Swapping side chains in a minibinder against a Pseudomonas DUF1652 domain-containing protein

Target sequence: MFLSALELRNIVESSFLPKRCQCTLSPDLKMTVKVYSDGETDQLELLKTGIDANSLNGCREIKDLINELRSDMEHQANTQTLHPDRQAL

Starting binder, 83 residues: SEEDELDEEERRLLRRYGERFALYLLLLKDLIARADKLSLEHLEEFKRRNVEVMRQVAPPEVVEHFARRMDRLIEEVRRRRAQ

The two are predicted to dock like this:
């Protein structure tokens, strides 16, 4: 693997500032990325699972991943995919 | 500004460390492009967190370069917002 787990998590999390990002890496090198809103609510704006960290073999792959995650987050925020049932009853 | 061109130290570090250093340059360029969306407190926290991680996994001269570039960015942002 090109990067250590510590480096990879830190780079991904840093790419979403000012939003809080939690990046976790399982022992089988599957990565999960959670990004939360930076507003008054801690709303989940992105949840991506099953990312194959073992395929991230250079700067291009890391850059492509970050761009894809940002694109997905923008799409999910526009559709309210994670909290559509917060309405009363 | 010509801040996106590599200086002689950066060219040397890139030759010596290859893609490992190039990745930190990518992170810096990405942060600089987003800096207008970040508070000074966020920029300082970003510096502290990344330097702490880099000290564990990166060569000392790469860490020192990153820290100097972050200090330069933070000072420039502070100066611009004071105008």
């Amino acid at each position: 693997m090109f990067l250590s787990a510590l480096e990879l998590r830190n780079i991904v999390e840093s790419s979403f500032l000012p939003k809080r990002c939690q990046c976790t890496l399982s022992p089988d090198l599957k990565m999960t990325v959670k990004v939360y809103s930076d507003g008054e609510t801690d709303q989940l704006e992105l949840l991506k699972t099953g990312i194959d960290a073992n395929s991230l073999n250079g700067c291009r792959e890391i850059k492509d991943l970050i761009n894809e995650l940002r694109s997905d987050m923008e799409h999910q925020a526009n559709t309210q995919t994670l909290h559509p049932d917060r309405q009363a009853l | 500004s010509e801040e996106d061109e590599l200086d002689e130290e950066e060219r040397r570090l890139l030759r010596r460390y290859g893609e490992r250093f190039a990745l930190y340059l990518l992170l810096l360029k990405d942060l600089i492009a987003r800096a207008d969306k970040l508070s000074l407190e966020h920029l300082e926290e970003f510096k502290r967190r990344n330097v702490e991680v880099m000290r564990q996994v990166a060569p000392p001269e790469v860490v020192e370069h990153f820290a100097r570039r972050m200090d330069r960015l933070i000072e420039e942002v502070r100066r611009r917002r004071a105008q």

Nothing here is measured in a lab: every structure and outcome is a computed prediction.

Trial 1. Binder Arg34, on helix 2, hydrogen-bonds to the backbone of target Ser14 and Leu17, while Val53, on helix 3, rests against target Leu6 and Asn10. Is R34H + V53I predicted to be favourable or unfavourable for binding?

Result: Unfavourable, so the start remains the running best. Ile53 adds contact with target Glu7, but the shorter His34 loses the backbone bonds, probably the greater change.

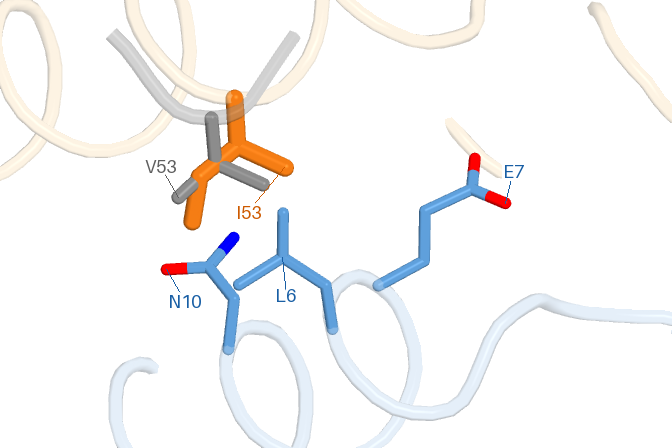
V53I beside target Leu6, Glu7 and Asn10, with the old side chain gray, the new one orange and target residues blue. Only one of the repeated predictions is pictured each time, with dashes for its possible hydrogen bonds; the text follows the consensus of the predictions, so the two can differ.

Trial 2. Binder Glu19 touches target Phe2 and bonds to the Cys59 backbone. The binder's loop residue Leu38 covers target Leu17 and Pro18, and its Phe46 covers Ser14 and Leu17. Does E19H + L38P + F46I sacrifice predicted binding strength?

Result: Yes, a great deal. His19 loses the bond and Pro38 only grazes its partners, though Ile46 keeps both. Thinner hydrophobic cover around target Leu17 may contribute.

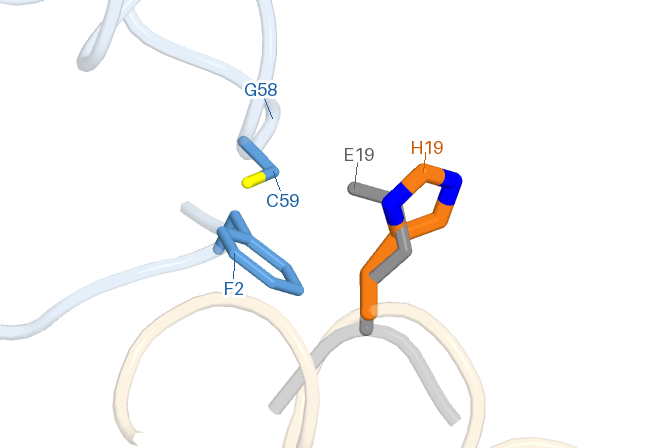
E19H with target Phe2, Gly58 and Cys59.

Trial 3. Binder Arg34 bonds to the target backbone, and Lys37 brushes target Pro18. Any predicted binding penalty from R34L + K37I?

Result: Yes, a penalty. Leu34 cannot hydrogen-bond through its side chain, a likely cause. Ile37 finds no steady partner, and binder Leu26 slips off target Lys63.

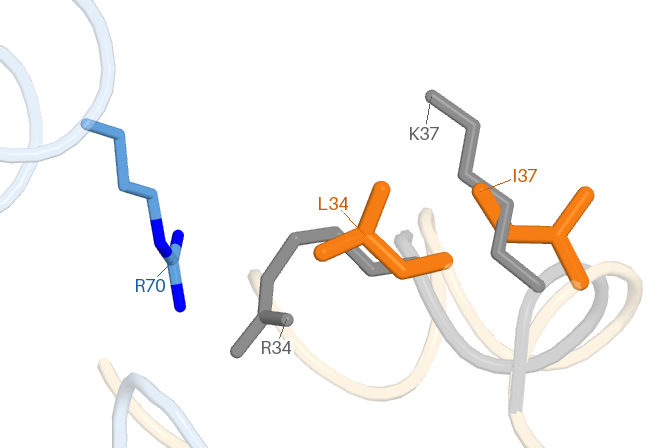
R34L + K37I near target Arg70, with the old binder laid onto the new pose.

Trial 4. Binder Leu26 leans on target Lys63, and Arg49 forms a salt bridge with target Glu13. Any predicted binding benefit from L26A + R49H?

Result: None; the pair is a liability. Ala26 scarcely reaches Lys63, and His49 trades the bridge for a hydrogen bond to target Asn10. Either loss could be responsible.

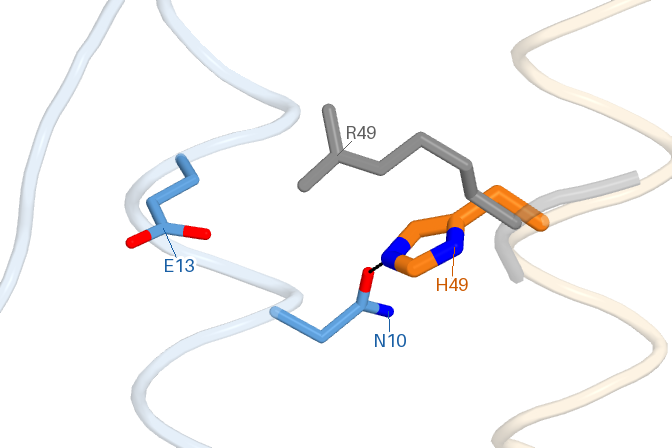
R49H with target Asn10 and Glu13.

Trial 5. Binder Glu19 meets target Phe2 and Cys59, Asp30 pairs with target Arg70, and Asn50 hydrogen-bonds to target Asn10. Is predicted binding stronger or weaker with E19G + D30N + N50S?

Result: Much weaker. Gly19 and Ser50 hardly touch the target. Uncharged Asn30 hydrogen-bonds to target Ser15 and Arg70 but cannot form a salt bridge. Thinning three sites together probably adds up.

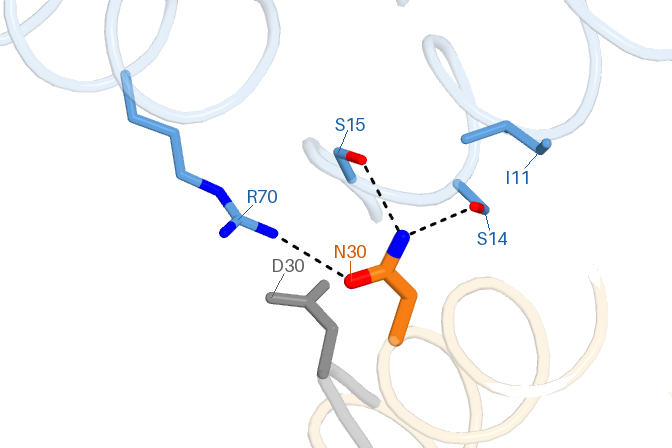
D30N with target Ile11, Ser14, Ser15 and Arg70.

Trial 6. Binder Glu19 contacts target Phe2 and the Cys59 backbone, and Tyr24 hydrogen-bonds to target Glu7. Assess whether E19V + Y24G damages predicted binding.

Result: It doesn't; binding is about level, and the running best stays. Val19 still touches Phe2, but both hydrogen bonds vanish, suggesting that neither is essential.

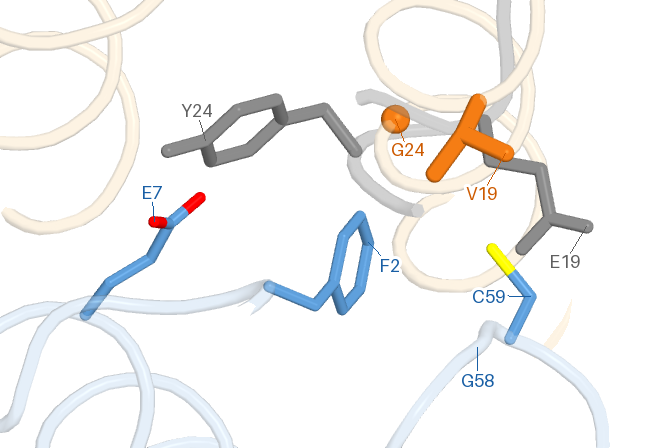
E19V + Y24G with target Phe2, Glu7, Gly58 and Cys59.

Trial 7. Binder Asp30 pairs with target Arg70, while Arg34 bonds to the target backbone despite lying near that same positive charge. Is D30E + R34D favourable or unfavourable for modelled binding?

Result: Unfavourable. Glu30 keeps the salt bridge, but Asp34 has no steady contact. Removing the repulsion apparently does not repay the lost backbone bonds.

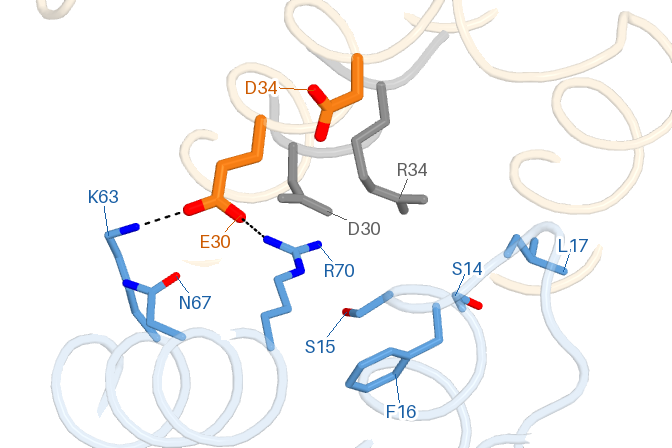
D30E + R34D with target Ser14 to Leu17, Lys63, Asn67 and Arg70.

Trial 8. Binder Glu19 engages target Phe2 and Cys59, and Arg49 bridges to target Glu13. Does E19Q + R49N sacrifice predicted binding strength?

Result: No, strength is roughly preserved, though the swaps are not kept. Gln19 repeats glutamate's contacts without its charge, while Asn49 merely brushes target Asn10. The Glu13 bridge seems dispensable here.

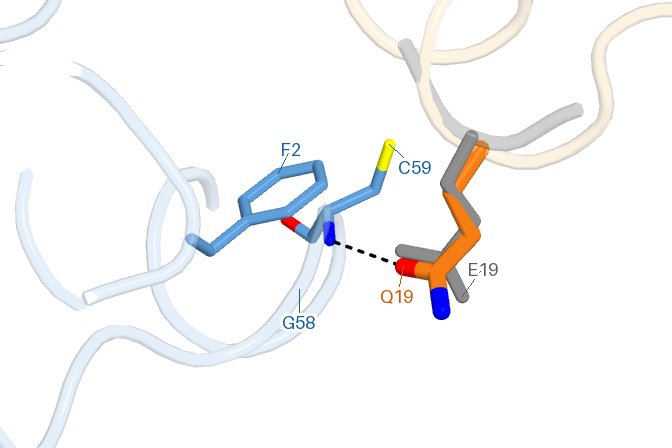
E19Q with target Phe2, Gly58 and Cys59.

Trial 9. Binder Leu27 sits against target Ile11, and Gln56 grazes target Leu6. Any computed binding penalty from L27I + Q56Y?

Result: None, and no bonus either, so the running best stands. Ile27, similar in size and oiliness, still meets Ile11. Tyr56 makes no lasting contact, which probably leaves little changed.

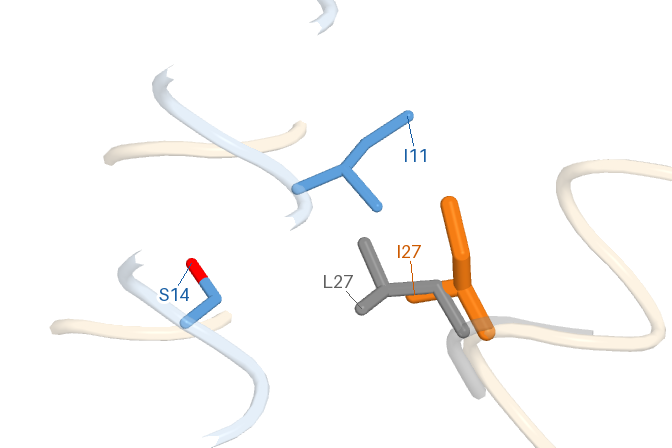
L27I with target Ile11 and Ser14.

Trial 10. Binder Ala22 lightly touches target Cys59, and Leu23 nestles among target Phe2, Leu3, Ile11, Cys59 and Ile62. Any predicted binding benefit from A22G + L23G?

Result: None; it is a severe liability. Gly23 leaves that hydrophobic pocket nearly empty, and adjacent glycines may also loosen helix 2.

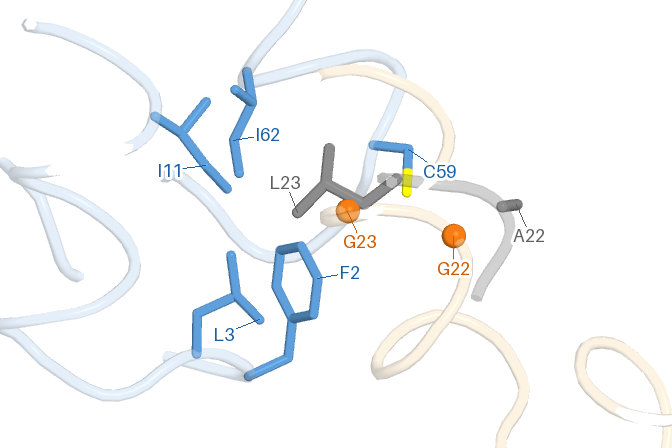
A22G + L23G with target Phe2, Leu3, Ile11, Cys59 and Ile62.

Trial 11. Binder Arg20 lies on target Phe2, bonds to its backbone and forms a salt bridge with target Glu7. Binder Leu23 fills the hydrophobic pocket. Is R20H + L23V expected to bind more strongly or more weakly?

Result: More strongly, and it becomes the running best. His20 rests on Glu7 and hydrogen-bonds to it, while Val23 keeps the pocket contacts except Cys59. Smaller side chains may seat the helix better, but the contacts alone do not explain the gain.

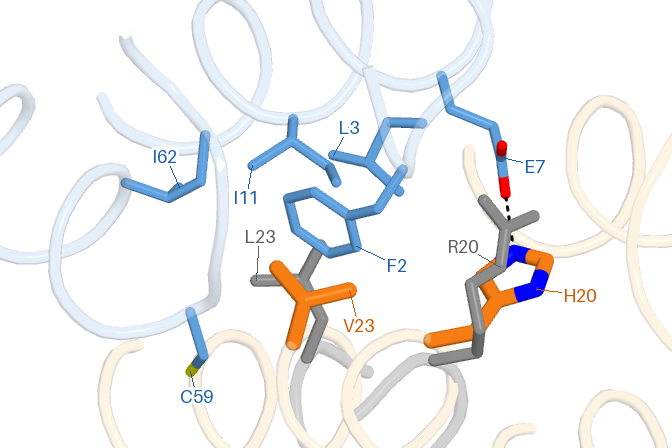
R20H + L23V with target Phe2, Leu3, Glu7, Ile11, Cys59 and Ile62.

Trial 12. In the new running best, binder Arg34 still bonds to the backbone of target Ser14 and Leu17, and Leu38 touches target Pro18. Assess whether R34N + L38K damages modelled binding.

Result: It does; binding suffers. Neither new residue holds a contact. Asparagine is probably too short, and charged lysine a poor match for the nonpolar proline.

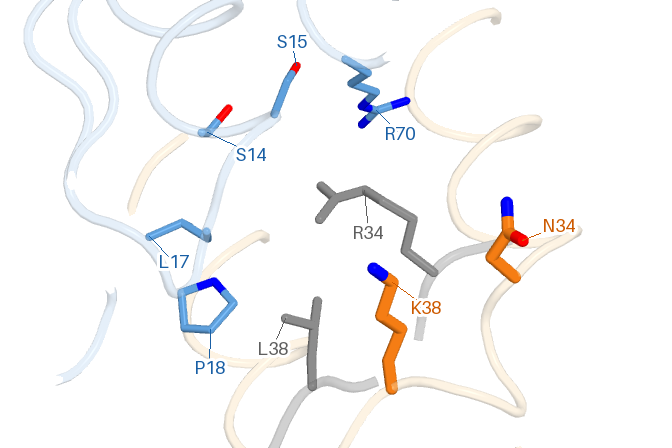
R34N + L38K with target Ser14, Ser15, Leu17, Pro18 and Arg70.

Trial 13. Binder His20 bonds to target Glu7, and Arg34 to the target backbone. Is H20R + R34K predicted to be favourable or unfavourable for binding?

Result: Unfavourable. Arg20 regains the Glu7 salt bridge, and Lys34 bonds to the backbone of target Ser15 and Leu17. These polar contacts hardly explain the decline, though binder Val23 does lose target Ile62.

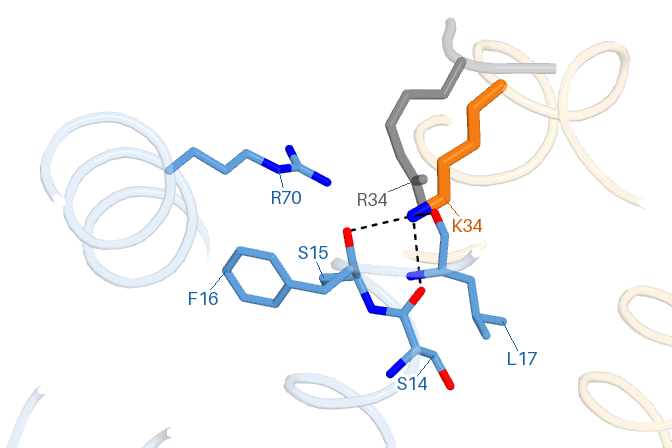
R34K with target Ser14 to Leu17 and Arg70.

Trial 14. Binder Leu27 touches target Ile11, and Arg49 pairs with target Glu13. Does L27Y + R49N sacrifice predicted binding strength?

Result: Yes, heavily. Tyr27 keeps Ile11 and bonds to target Ser14, but binder Asn50 loses its own bond to Ser14, and Asn49 has no steady partner. Since R49N was tolerated in trial 8, on an earlier design, crowding by tyrosine is the likelier cause.

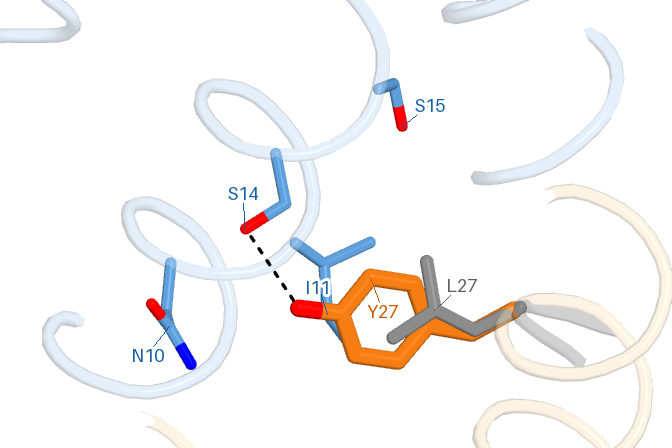
L27Y with target Asn10, Ile11, Ser14 and Ser15.

Trial 15. Binder Ala22 now rests on target Cys59, His42 on target Pro18, and Arg49 bridges to target Glu13. Any predicted binding penalty from A22V + H42Y + R49K?

Result: Yes, a large one. Val22 keeps Cys59, Tyr42 only skims Pro18, and Lys49 loses the bridge despite its charge. Binder Val23 also leaves target Ile62, so extra bulk may shift the fit; no single swap can be blamed.

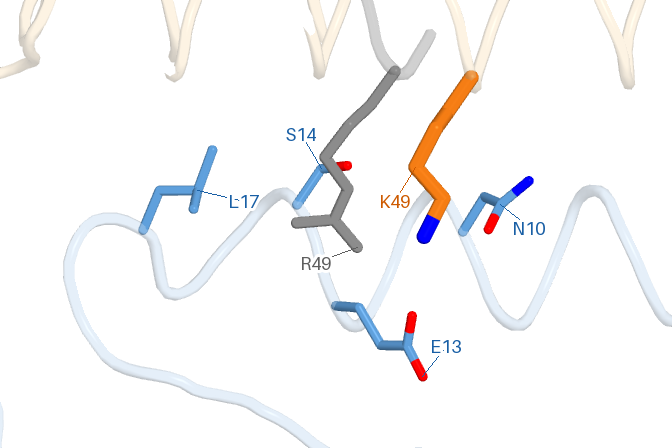
R49K with target Asn10, Glu13, Ser14 and Leu17.

Trial 16. Binder Leu26 lies against target Cys59 and Lys63, Leu38 against target Pro18, and Val57 against target Glu7. Any binding benefit from L26M + L38F + V57D?

Result: Yes, a predicted benefit, making this the running best. Met26 keeps both partners, and Phe38 spans target Leu17 and Pro18. Asp57 hydrogen-bonds to target Ser4, despite the like charge of nearby Glu7. Broader hydrophobic cover and the new bond may both help.

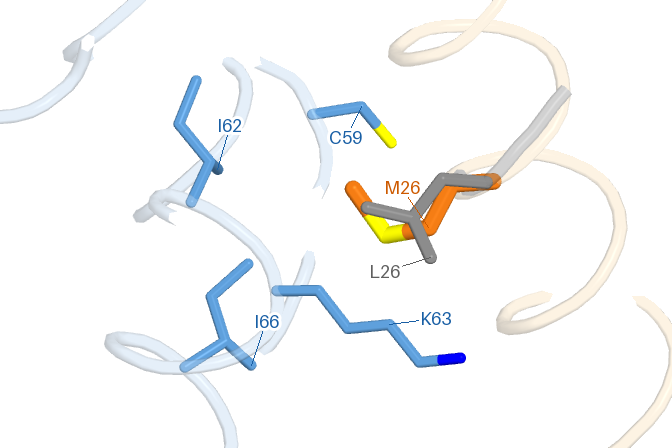
L26M with target Cys59, Ile62, Lys63 and Ile66.

Trial 17. Binder Val23 occupies the hydrophobic pocket, Arg34 bonds to the backbone of target Ser15 and Leu17, and Ala58 grazes target Glu7. Is modelled binding stronger or weaker with V23F + R34F + A58I?

Result: Far weaker. The complex is too uncertain for its contacts to be read. Phe23 may overfill the pocket, and Phe34 has no side-chain hydrogen-bond donor.

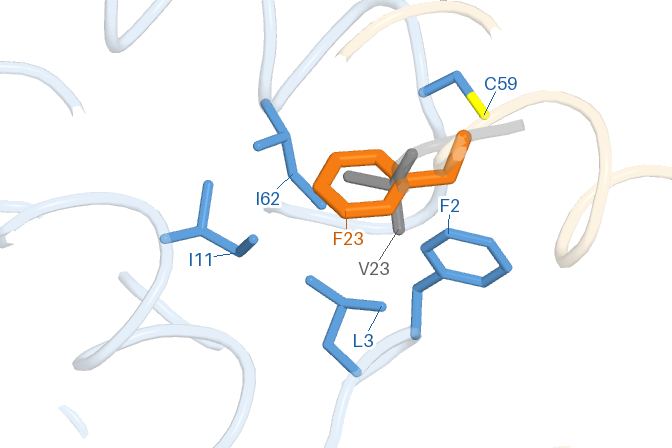
V23F with target Phe2, Leu3, Ile11, Cys59 and Ile62.

Trial 18. Binder Glu19 meets target Phe2, Gly58 and the Cys59 backbone, Phe46 covers target Ser14 and Leu17, and Asp57 bonds to target Ser4. Assess whether E19M + F46M + D57S damages predicted binding.

Result: It does, badly. Met19 loses the backbone bond, Met46 loses Ser14, and Ser57 bonds to target Glu7 instead of Ser4. The backbone bond looked expendable in trial 6, which points tentatively to the other two swaps.

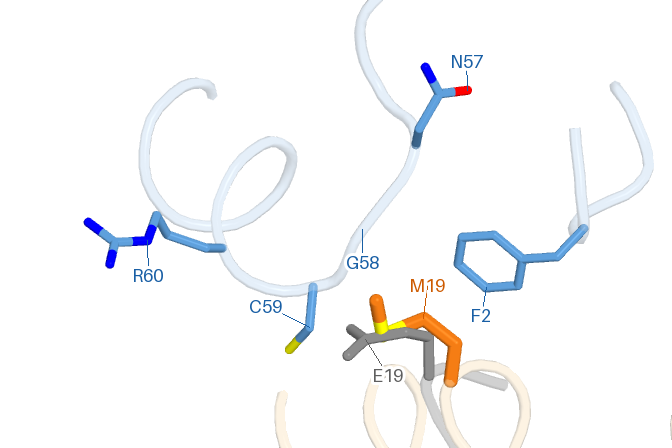
E19M with target Phe2 and Asn57 to Arg60.

The overall best comes from trial 16 and carries R20H + L23V + L26M + L38F + V57D. It is predicted to bind far better than the start, with a confidently modelled interface.

Final binder: SEEDELDEEERRLLRRYGEHFAVYLMLLKDLIARADKFSLEHLEEFKRRNVEVMRQDAPPEVVEHFARRMDRLIEEVRRRRAQ

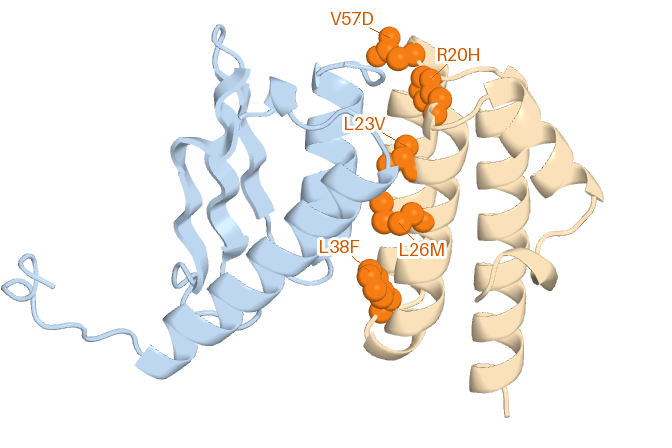
The final complex, with the target pale blue, the binder pale orange and side chains that differ from the start as orange spheres.

For this target, the predictions favour a modest aliphatic side chain at binder position 23, in the pocket of target Phe2, Leu3, Ile11, Cys59 and Ile62, with leucine or isoleucine at 27 and methionine or leucine at 26. They favour phenylalanines at 38 and 46 to cover target Leu17 and its neighbours.

The preferred polar contacts run from binder Arg34 to the target backbone, from an acid at 30 to target Arg70, and from binder His20, Asn50 and Asp57 to target Glu7, Asn10 and Ser4 respectively. Binder positions 19, 24 and 49 tolerate some changes.

The predictions argue against glycine or phenylalanine at 23, tyrosine at 27, proline or lysine at 38, and replacing Arg34 or Phe46. Because every trial combines swaps, each of these preferences remains an inference.